# Fitting an antibody to the helical face of a monooxygenase

A surface that mixes charged and nonpolar side chains poses an awkward chemical problem: a binder must cover the hydrocarbon while replacing the water it strips from nearby charges. The largely helical site considered here, on a bacterial antibiotic biosynthesis monooxygenase, is such a surface, and the binder is an antibody Fv. All structures and binding effects described here are computed predictions, and none has been measured.

Target sequence: MSQIAIIVEFQLEPGKQAQFEKLIRAHAERSLKEEKGCLRFEVLQAIDSDGSLIADCIWLTELYESAEAVKEHEDSPRMPILGEAIGSLVANKRLIKAAII

Starting design: VH: DVQLQESGPSLVKPSQTLSLTCSVTGDSSKMNFWSWIRKFPGNRLEYMGFVLKTGITGYNPSLKSRISITRDTSKNQYYLDLNSVTTEDTATYYCANLFNSYWGQGTLVTVSA VL: DIVLTQSPATLSVTPGNSVSLSCRASQSIDEALHWYQQKSHESPRLLIKYADELESGIPSRFSGSGSGTDFTLSINSVETEDFGMYFCQQSYEEPFTFGGGTKLEIK

Predicted starting complex, target first:
């Protein structure tokens, strides 16, 4: 029973952060409320080593109770809808999936 | 610039299968969510279902086992099959990518003996 | 299925006046409510997405508001090209249903 962490880094198109945050916060809230296996879903503002904000850079940290819970999340119809909604707002995306050890 | 165009028969007999094709041209590389919608006489819109480029589908329960939505990503085409039609299936059929506001022109299909 | 109830069914207005169109959902759909315009013999056109986000290319006289179950499309100073049908649609859960529509017509 390995818990799975997912970390996503988004680079946003200039001027799109407020619109992106609205969509992604709603997504985080529904994931926590509706998916039993979603244990944590945080939306983070990137900061540099001095604590200053890094503009247009948002991170997600997610924790799932199992690989099966991740699959249920990834297979949700909400995922392609979110992808279409944020597609024009995102310049680059990097996703890391890791097991808790 | 992306364009969607529906094609298929304009007249189908009851009990037959209605088959339509949505042909997509232009750069649709970032568009993954393809829907079929129909408009009945009297201006009522019904969401029929979707297919993703991955092949995952979702169908309106009201259409249950009568509907099949498929795709051929190499041809950039999306297909609607509606089995066992009746006159109540007479409508204008649209394919669409809703979240990028792209709709086909619509094609009127009449179901009549 | 989530039912979207639009009111009024028909709205008659003199160009230059402002109007509001209502869409009510049978359960909370957060902000996942979208507004379309459809003129005669045309395909639907997206006006507002996610309750209040104006689509690119849509005139600023259109605006949307609401959350949960009650949503409003407002048209400030209606122009002659605005007459036609208006539909709301939800994307909260399948099937992604449409409302019954409001016809906006010249008074």
């Amino acid at each position: 029973m390995s818990q799975i962490a997912i970390i996503v880094e988004f680079q946003l198109e200039p001027g799109k952060q407020a619109q992106f945050e609205k969509l992604i916060r709603a997504h985080a809230e529904r994931s926590l409320k509706e998916e039993k296996g979603c244990l944590r879903f945080e939306v983070l503002q990137a900061i540099d080593s001095d604590g200053s904000l890094i503009a247009d850079c948002i991170w997600l940290t997610e924790l799932y109770e199992s690989a099966e819970a991740v699959k249920e999340h990834e297979d949700s119809p909400r995922m392609p809808i979110l992808g279409e909604a944020i597609g024009s707002l995102v310049a680059n995306k990097r996703l890391i999936k890791a097991a808790i050890i | 610039d992306v364009q969607l165009q529906e094609s298929g028969p304009s007249l189908v007999k009851p009990s037959q299968t209605l088959s339509l094709t949505c042909s997509v041209t232009g750069d649709s590389s970032k568009m993954n969510f393809w829907s079929w919608i129909r408009k009945f006489p009297g201006n009522r819109l019904e969401y029929m279902g979707f297919v993703l480029k991955t092949g995952i589908t979702g169908y309106n329960p009201s259409l249950k086992s009568r509907i099949s939505i498929t795709r051929d990503t190499s041809k950039n085409q999306y297909y609607l099959d509606l089995n066992s039609v009746t006159t109540e299936d007479t409508a204008t059929y649209y394919c669409a990518n809703l979240f990028n506001s792209y709709w086909g022109q619509g094609t009127l299909v009449t179901v009549s003996a | 299925d989530i039912v979207l109830t639009q009111s009024p069914a028909t709205l008659s207005v003199t160009p230059g006046n402002s109007v509001s169109l209502s869409c009510r959902a049978s359960q909370s759909i957060d902000e996942a409510l979208h507004w379309y315009q459809q003129k005669s013999h045309e395909s639907p056109r997206l006006l507002i997405k996610y309750a209040d986000e104006l689509e690119s290319g849509i005139p600023s006289r259109f605006s949307g508001s609401g959350s949960g179950t009650d949503f409003t499309l407002s048209i400030n100073s209606v122009e002659t090209e605005d007459f036609g049908m208006y539909f709301c649609q939800q994307s909260y859960e399948e099937p992604f249903t449409f409302g019954g529509g409001t016809k906006l017509e010249i008074k």

The prefixes H: and L: mark the antibody's heavy and light chains, and unprefixed residues belong to the target. Numbering runs sequentially along each chain.

At the outset, the heavy chain meets P80, I81 and E84. The light chain covers Q19, K22, L23 and R30 and also reaches I81 and A85. Each round mutates the parent, meaning the best design so far, and mutations are carried forward only where stated.

## The third loops and their neighbours

Round 1 tests H:N100K/L:Y92D. In the parent, H:N100 in CDR-H3 hydrogen-bonds to E84, while L:Y92 in CDR-L3 lies against R30 and makes a backbone hydrogen bond with it. Computed binding goes down sharply, and the complex can no longer be modelled with confidence. Each new charge looks complementary to its intended-looking partner on paper, but opposite charges repay the cost of shedding water only when well placed. Either mutation could be responsible.

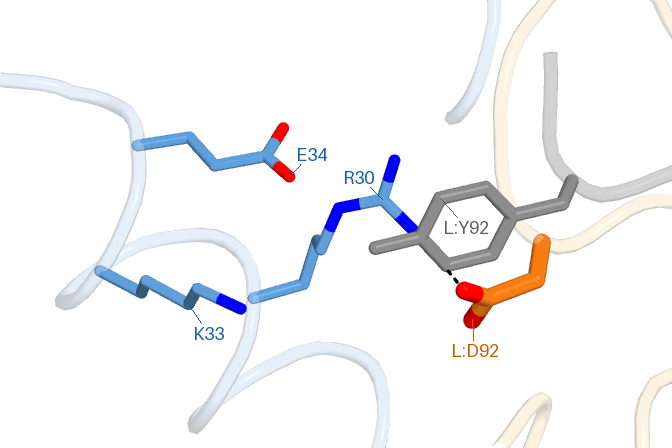
L:Y92D is shown near R30, K33 and E34, with the old side chain gray, the new one orange and target residues blue. Here and below, any dashes link polar atoms that lie close in one sampled model; the description keeps to bonds found in a majority of the models.

Round 2 combines H:N32A/H:N100R/L:Y50D. Both asparagines hydrogen-bond to E84, H:N32 through the backbone, while L:Y50 in CDR-L2 rests on L23 and A85 and has a backbone bond with K22. Here computed binding goes down. H:A32 keeps the backbone bond and H:R100 leans on E84, but L:D50 only grazes the tyrosine's partners, and L:E53 loses its salt bridge to K22. Thinner light-chain contact is a plausible cause, although no mutation is isolated.

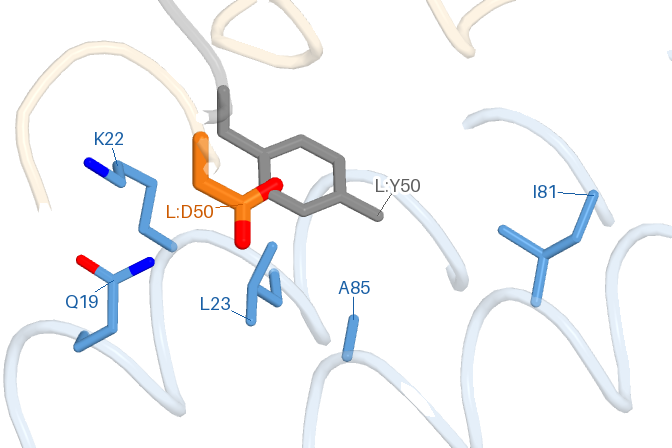
L:Y50D is drawn with Q19, K22, L23, I81 and A85.

In round 3, H:S28V alters a CDR-H1 serine that has no steady contact with the target. Computed binding is essentially unchanged. The valine finds no partner either, probably because the position lies too far from the interface.

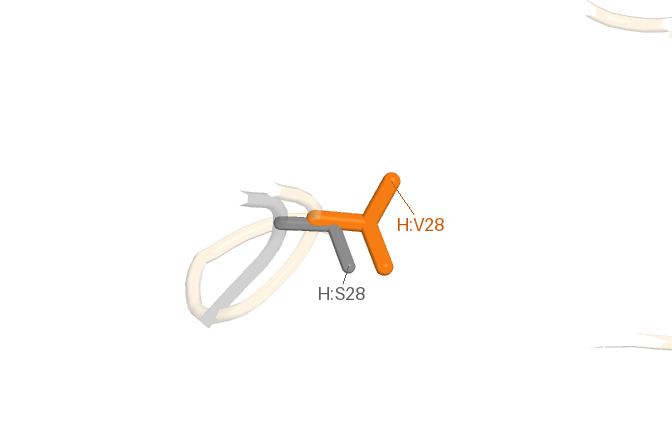
H:S28V has no target residue close enough to be drawn.

Round 4 makes the mutation H:F99R in CDR-H3, where the phenylalanine lies against E84. Computed binding goes down a long way, leaving no reliable model of the complex. Arginine might seem a natural partner for glutamate, but this position probably suits a ring that covers the glutamate's hydrocarbon stem.

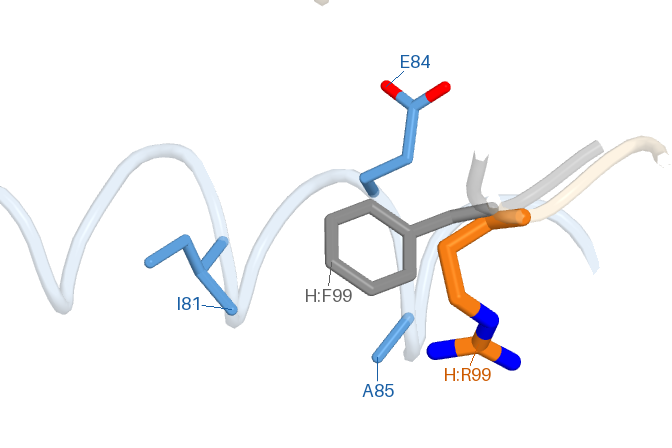
H:F99R appears beside I81, E84 and A85.

Round 5, H:N32H/H:N100L/L:Y92D, replaces the two asparagines bonded to E84 and the tyrosine on R30. Computed binding goes down steeply, and the antibody's placement becomes too uncertain to assign contacts. L:Y92D is shared with round 1, which casts suspicion on it, but both rounds also alter H:N100.

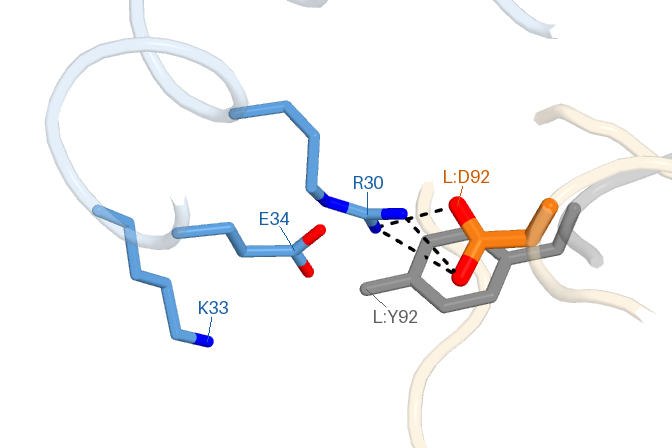
L:Y92D is shown with R30, K33 and E34.

## The helix bearing I81 and E84

Round 6 introduces L:E94L/L:F96L in CDR-L3, where L:E94 only brushes P77 and L:F96 rests on I81. Computed binding goes up, and this design becomes the parent. L:L94 now covers I81, L:L96 scarcely reaches it, and H:N100 loses its hydrogen bond to E84. Exchanging a carboxylate for hydrocarbon beside an isoleucine is a likely benefit, though the gain belongs to the pair.

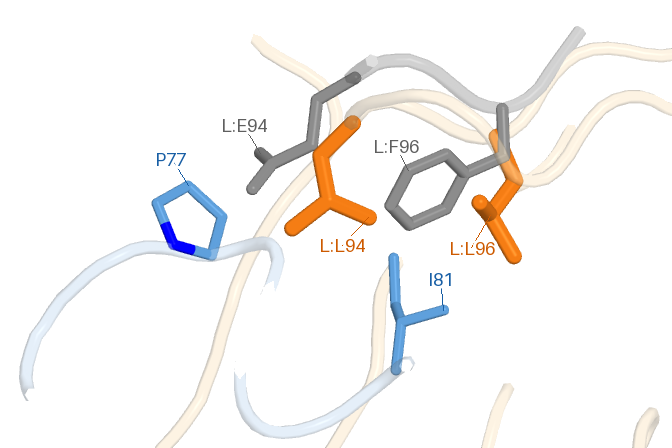
L:E94L/L:F96L is drawn with P77 and I81.

Round 7 examines H:F33N in CDR-H1. The phenylalanine spans P80, I81 and E84 and also makes a backbone hydrogen bond to E84. With this single mutation, computed binding goes down sharply. The asparagine touches only E84, and the hydrogen bonds that H:N32 and H:N97 make to that glutamate in the parent disappear. The ring appears both to cover nonpolar surface and to hold neighbouring polar groups in register.

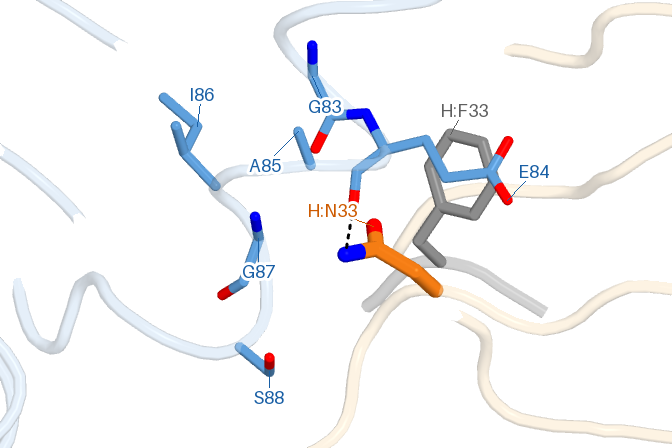
H:F33N is shown near G83, E84, A85 and S88, with the old binder laid onto the new pose.

Round 8 applies H:N100Y to an asparagine that now makes only glancing contact with E84. Computed binding goes up, so the tyrosine is carried forward. It lies along E84, G87 and S88 and hydrogen-bonds to the S88 backbone. Glycine has no side chain, so G87 probably leaves room for a flat ring to approach the helix and reach the main chain.

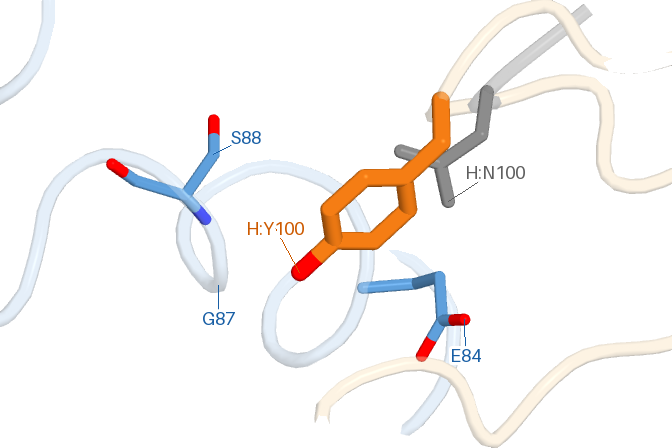
H:N100Y appears with E84, G87 and S88.

In round 9, H:N97H/H:F99W enlarges two CDR-H3 residues. H:N97 hydrogen-bonds to E84, and H:F99 now contacts I81, E84 and A85. Computed binding goes down. Both replacements keep those contacts, but H:Y100 no longer rests on E84. The added bulk may crowd the loop and displace the tyrosine.

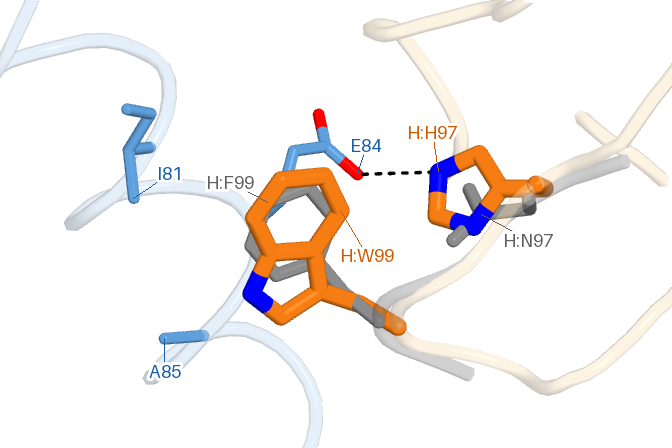
H:N97H/H:F99W is drawn beside I81, E84 and A85.

Round 10 tests H:N32T, at a position that bonds to E84 through the backbone. Computed binding stays about level, and the parent is retained. Threonine preserves that bond and adds another to E84. An extra hydrogen bond need not bring a gain, perhaps because it merely replaces one to water.

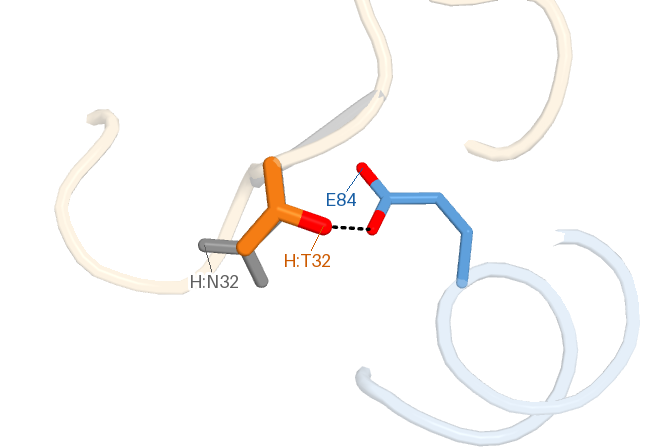
H:N32T is shown next to E84.

Round 11 combines H:N32S/H:F33S/L:E93D. The two heavy-chain residues supply backbone bonds to E84, H:F33 also covers P80 and I81, and L:E93 just skims I81. Computed binding goes down by a wide margin. Both serines hydrogen-bond to E84 and L:D93 forms a salt bridge with R30, yet H:F99 loses I81 and H:Y100 comes away from E84. In keeping with round 7, new polar contacts seem unable to compensate for lost aromatic packing.

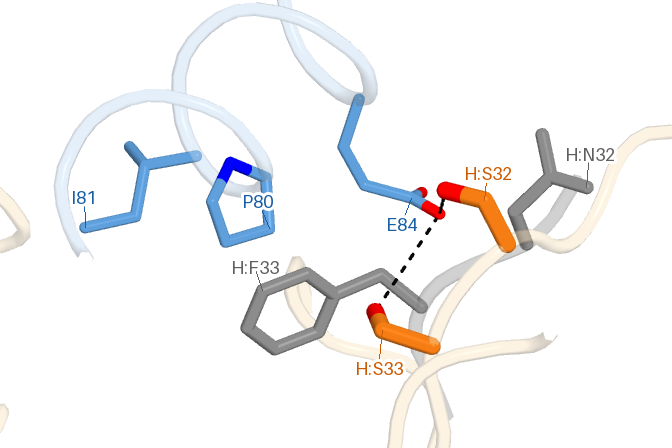
H:N32S/H:F33S appears with P80, I81 and E84.

## The K22 flank and the loops around E84

Round 12 brings together H:S28V/H:T57A/L:E53D. Neither heavy-chain residue touches the target consistently, whereas L:E53 in CDR-L2 forms a salt bridge with K22. Computed binding goes up, and all three mutations pass into the parent. The shorter aspartate keeps the bridge, while H:V28 and H:A57 still lack steady partners, so the contacts do not explain the gain. H:S28V was neutral alone, which points tentatively to the other two.

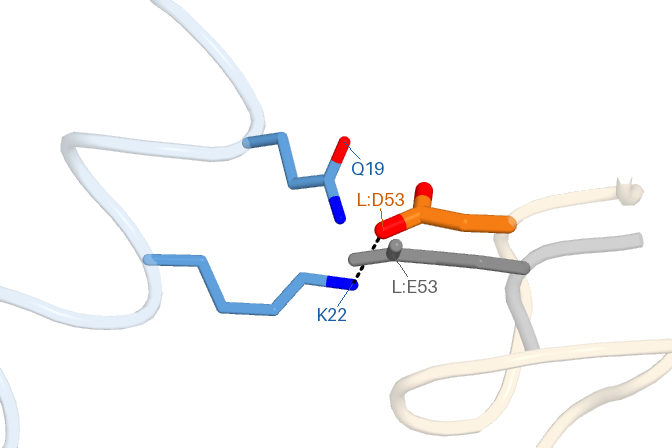
L:E53D is drawn with Q19 and K22.

Round 13, H:N97Y/L:L94F, places rings where an asparagine bonds to E84 and a leucine covers I81. Computed binding goes down steeply. H:Y97 still bonds to E84 and also presses against it, while L:F94 contacts P77 in place of I81. Although L:Y50 gains contact with A85, H:F99 loses it, H:F33 loses its backbone bond and H:Y100 lifts off E84. As in round 9, a larger residue at H:97 may be disturbing its neighbours.

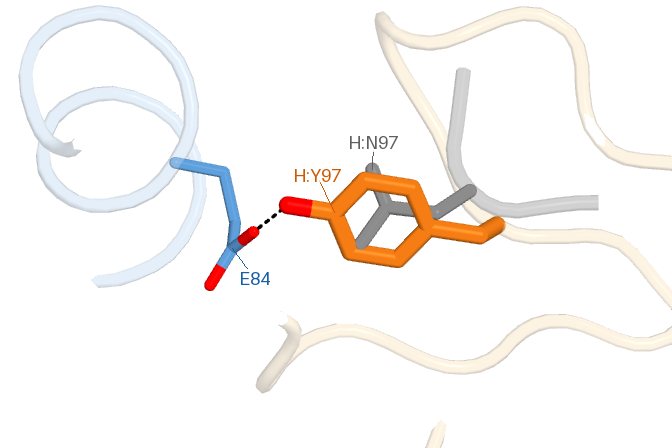
H:N97Y is shown beside E84.

Round 14 tests H:N32H/H:F33Y/L:S91D, changing both CDR-H1 residues with backbone bonds to E84 and a CDR-L3 serine at the fringe of I81. Computed binding goes down greatly, and no dependable bound arrangement emerges. A hydroxyl or carboxylate near P80 and I81 could be costly to bury, but the histidine, also present in round 5, cannot be excluded.

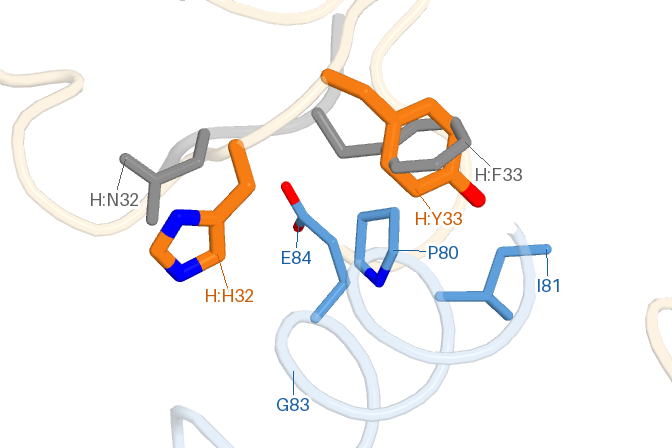
H:N32H/H:F33Y appears with P80, I81, G83 and E84.

In round 15, H:F99N/L:D53W replaces the ring over I81, E84 and A85 and an aspartate paired with K22. Computed binding goes down. H:N99 touches E84 and bonds to its backbone but leaves I81 and A85. L:W53 spreads over Q19, K22 and L23, and L:Y50 gains A85. These new contacts apparently fall short of replacing the phenyl ring and the salt bridge together.

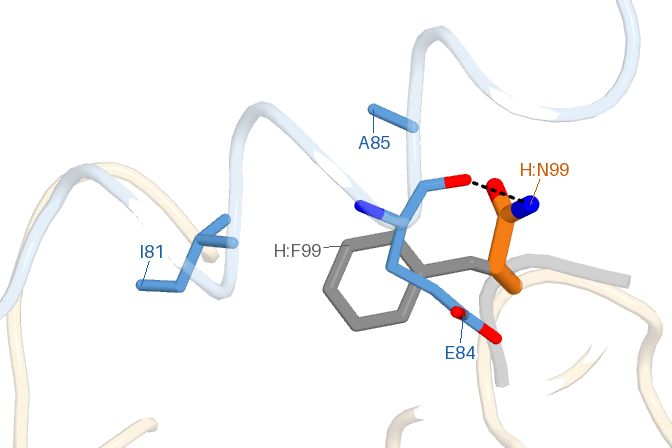
H:F99N is drawn with I81, E84 and A85.

Round 16 makes the mutation H:M31F in CDR-H1, where methionine hardly reaches E84. With the ring in place, computed binding goes down. Phenylalanine is equally marginal against E84, and H:Y100 gains a hydrogen bond to the E84 backbone. The contacts offer no clear reason for the decline.

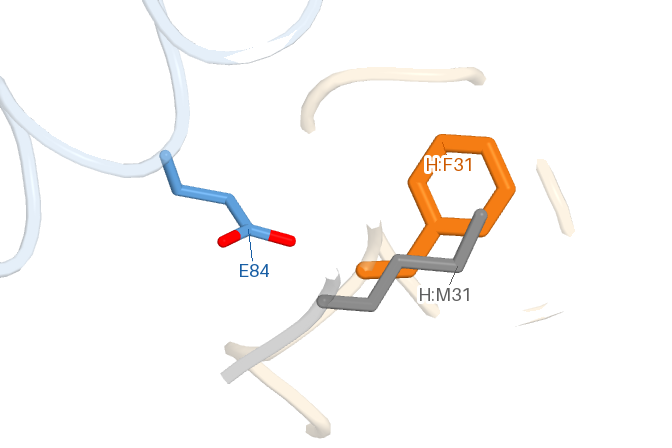
H:M31F is shown near E84.

Round 17 applies H:Y100H to the tyrosine that lies along E84, G87 and S88 and bonds to the S88 backbone. Computed binding goes down sharply. Histidine retains only the contact with E84. Aromatic character alone therefore seems insufficient, and the position probably depends on the reach of tyrosine's larger ring and hydroxyl.

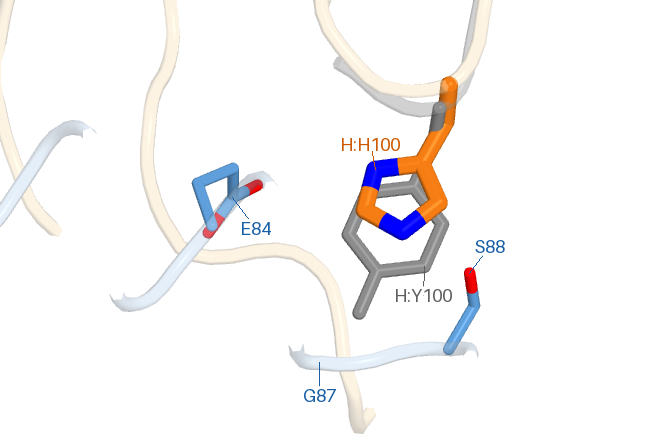
H:Y100H appears beside E84, G87 and S88.

Round 18, H:N32A/H:F33G, shortens both CDR-H1 residues bonded to E84, including the one covering P80 and I81. Computed binding goes down a long way. H:A32 keeps its backbone bond, but H:G33 scarcely meets E84. H:L98 gains contact with P80 and E84, and L:Y50 with A85, while H:F99 loses I81 and H:Y100 loses S88 altogether. Given round 7, the missing ring is the likelier cause of this rearrangement.

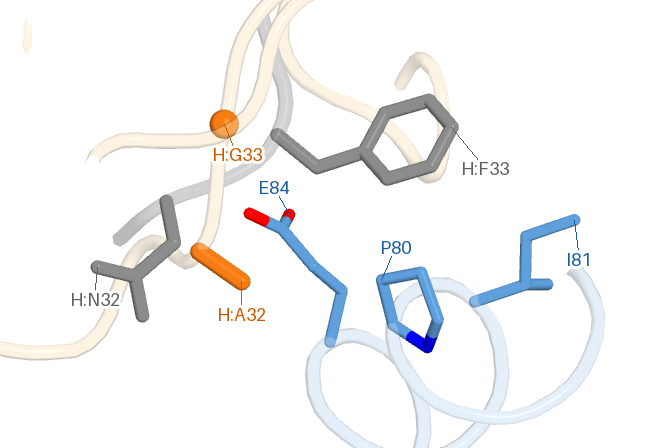
H:N32A/H:F33G is drawn with P80, I81 and E84.

## The interface as a whole

The best design is the parent established in round 12, which carries H:S28V/H:T57A/H:N100Y/L:E53D/L:E94L/L:F96L. Its computed binding is far above that of the starting design, and its interface is modelled with confidence.

Final design: VH: DVQLQESGPSLVKPSQTLSLTCSVTGDVSKMNFWSWIRKFPGNRLEYMGFVLKTGIAGYNPSLKSRISITRDTSKNQYYLDLNSVTTEDTATYYCANLFYSYWGQGTLVTVSA VL: DIVLTQSPATLSVTPGNSVSLSCRASQSIDEALHWYQQKSHESPRLLIKYADDLESGIPSRFSGSGSGTDFTLSINSVETEDFGMYFCQQSYELPLTFGGGTKLEIK

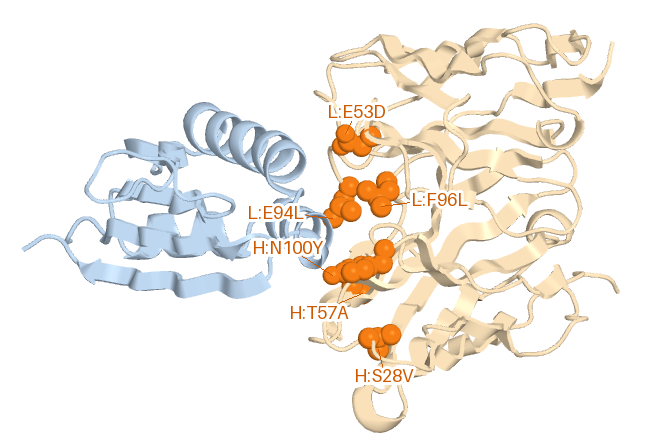
The final complex is shown with the target pale blue, the binder pale orange and side chains that differ from the start as orange spheres.

The predictions favor a binder that surrounds E84 with neutral hydrogen-bonding groups and covers the adjacent helix with rings. H:N97 and the backbone contacts of H:N32 and H:F33 supply the hydrogen bonds, with threonine also tolerated at H:32. Phenylalanine is preferred at H:33, over P80 and I81, and at H:99, over I81 and A85. Tyrosine at H:100 extends the interface to G87 and S88. At the margins, H:L52 touches P80 and H:K30 bonds to the V90 backbone, though neither is varied.

On the light chain, the favored arrangement has leucines at L:94 and L:96, the former resting on I81, and acidic side chains at L:52 and L:53 paired with K22. It retains L:Y50 against L23 and L:Y92 against R30, although the evidence for these tyrosines comes only from combined mutations.

The predictions discourage placing positive charges in CDR-H3 simply because E84 is near, adding bulk at H:31, H:97 or H:99, and trading the central rings for small or polar side chains, even when the trade creates new hydrogen bonds.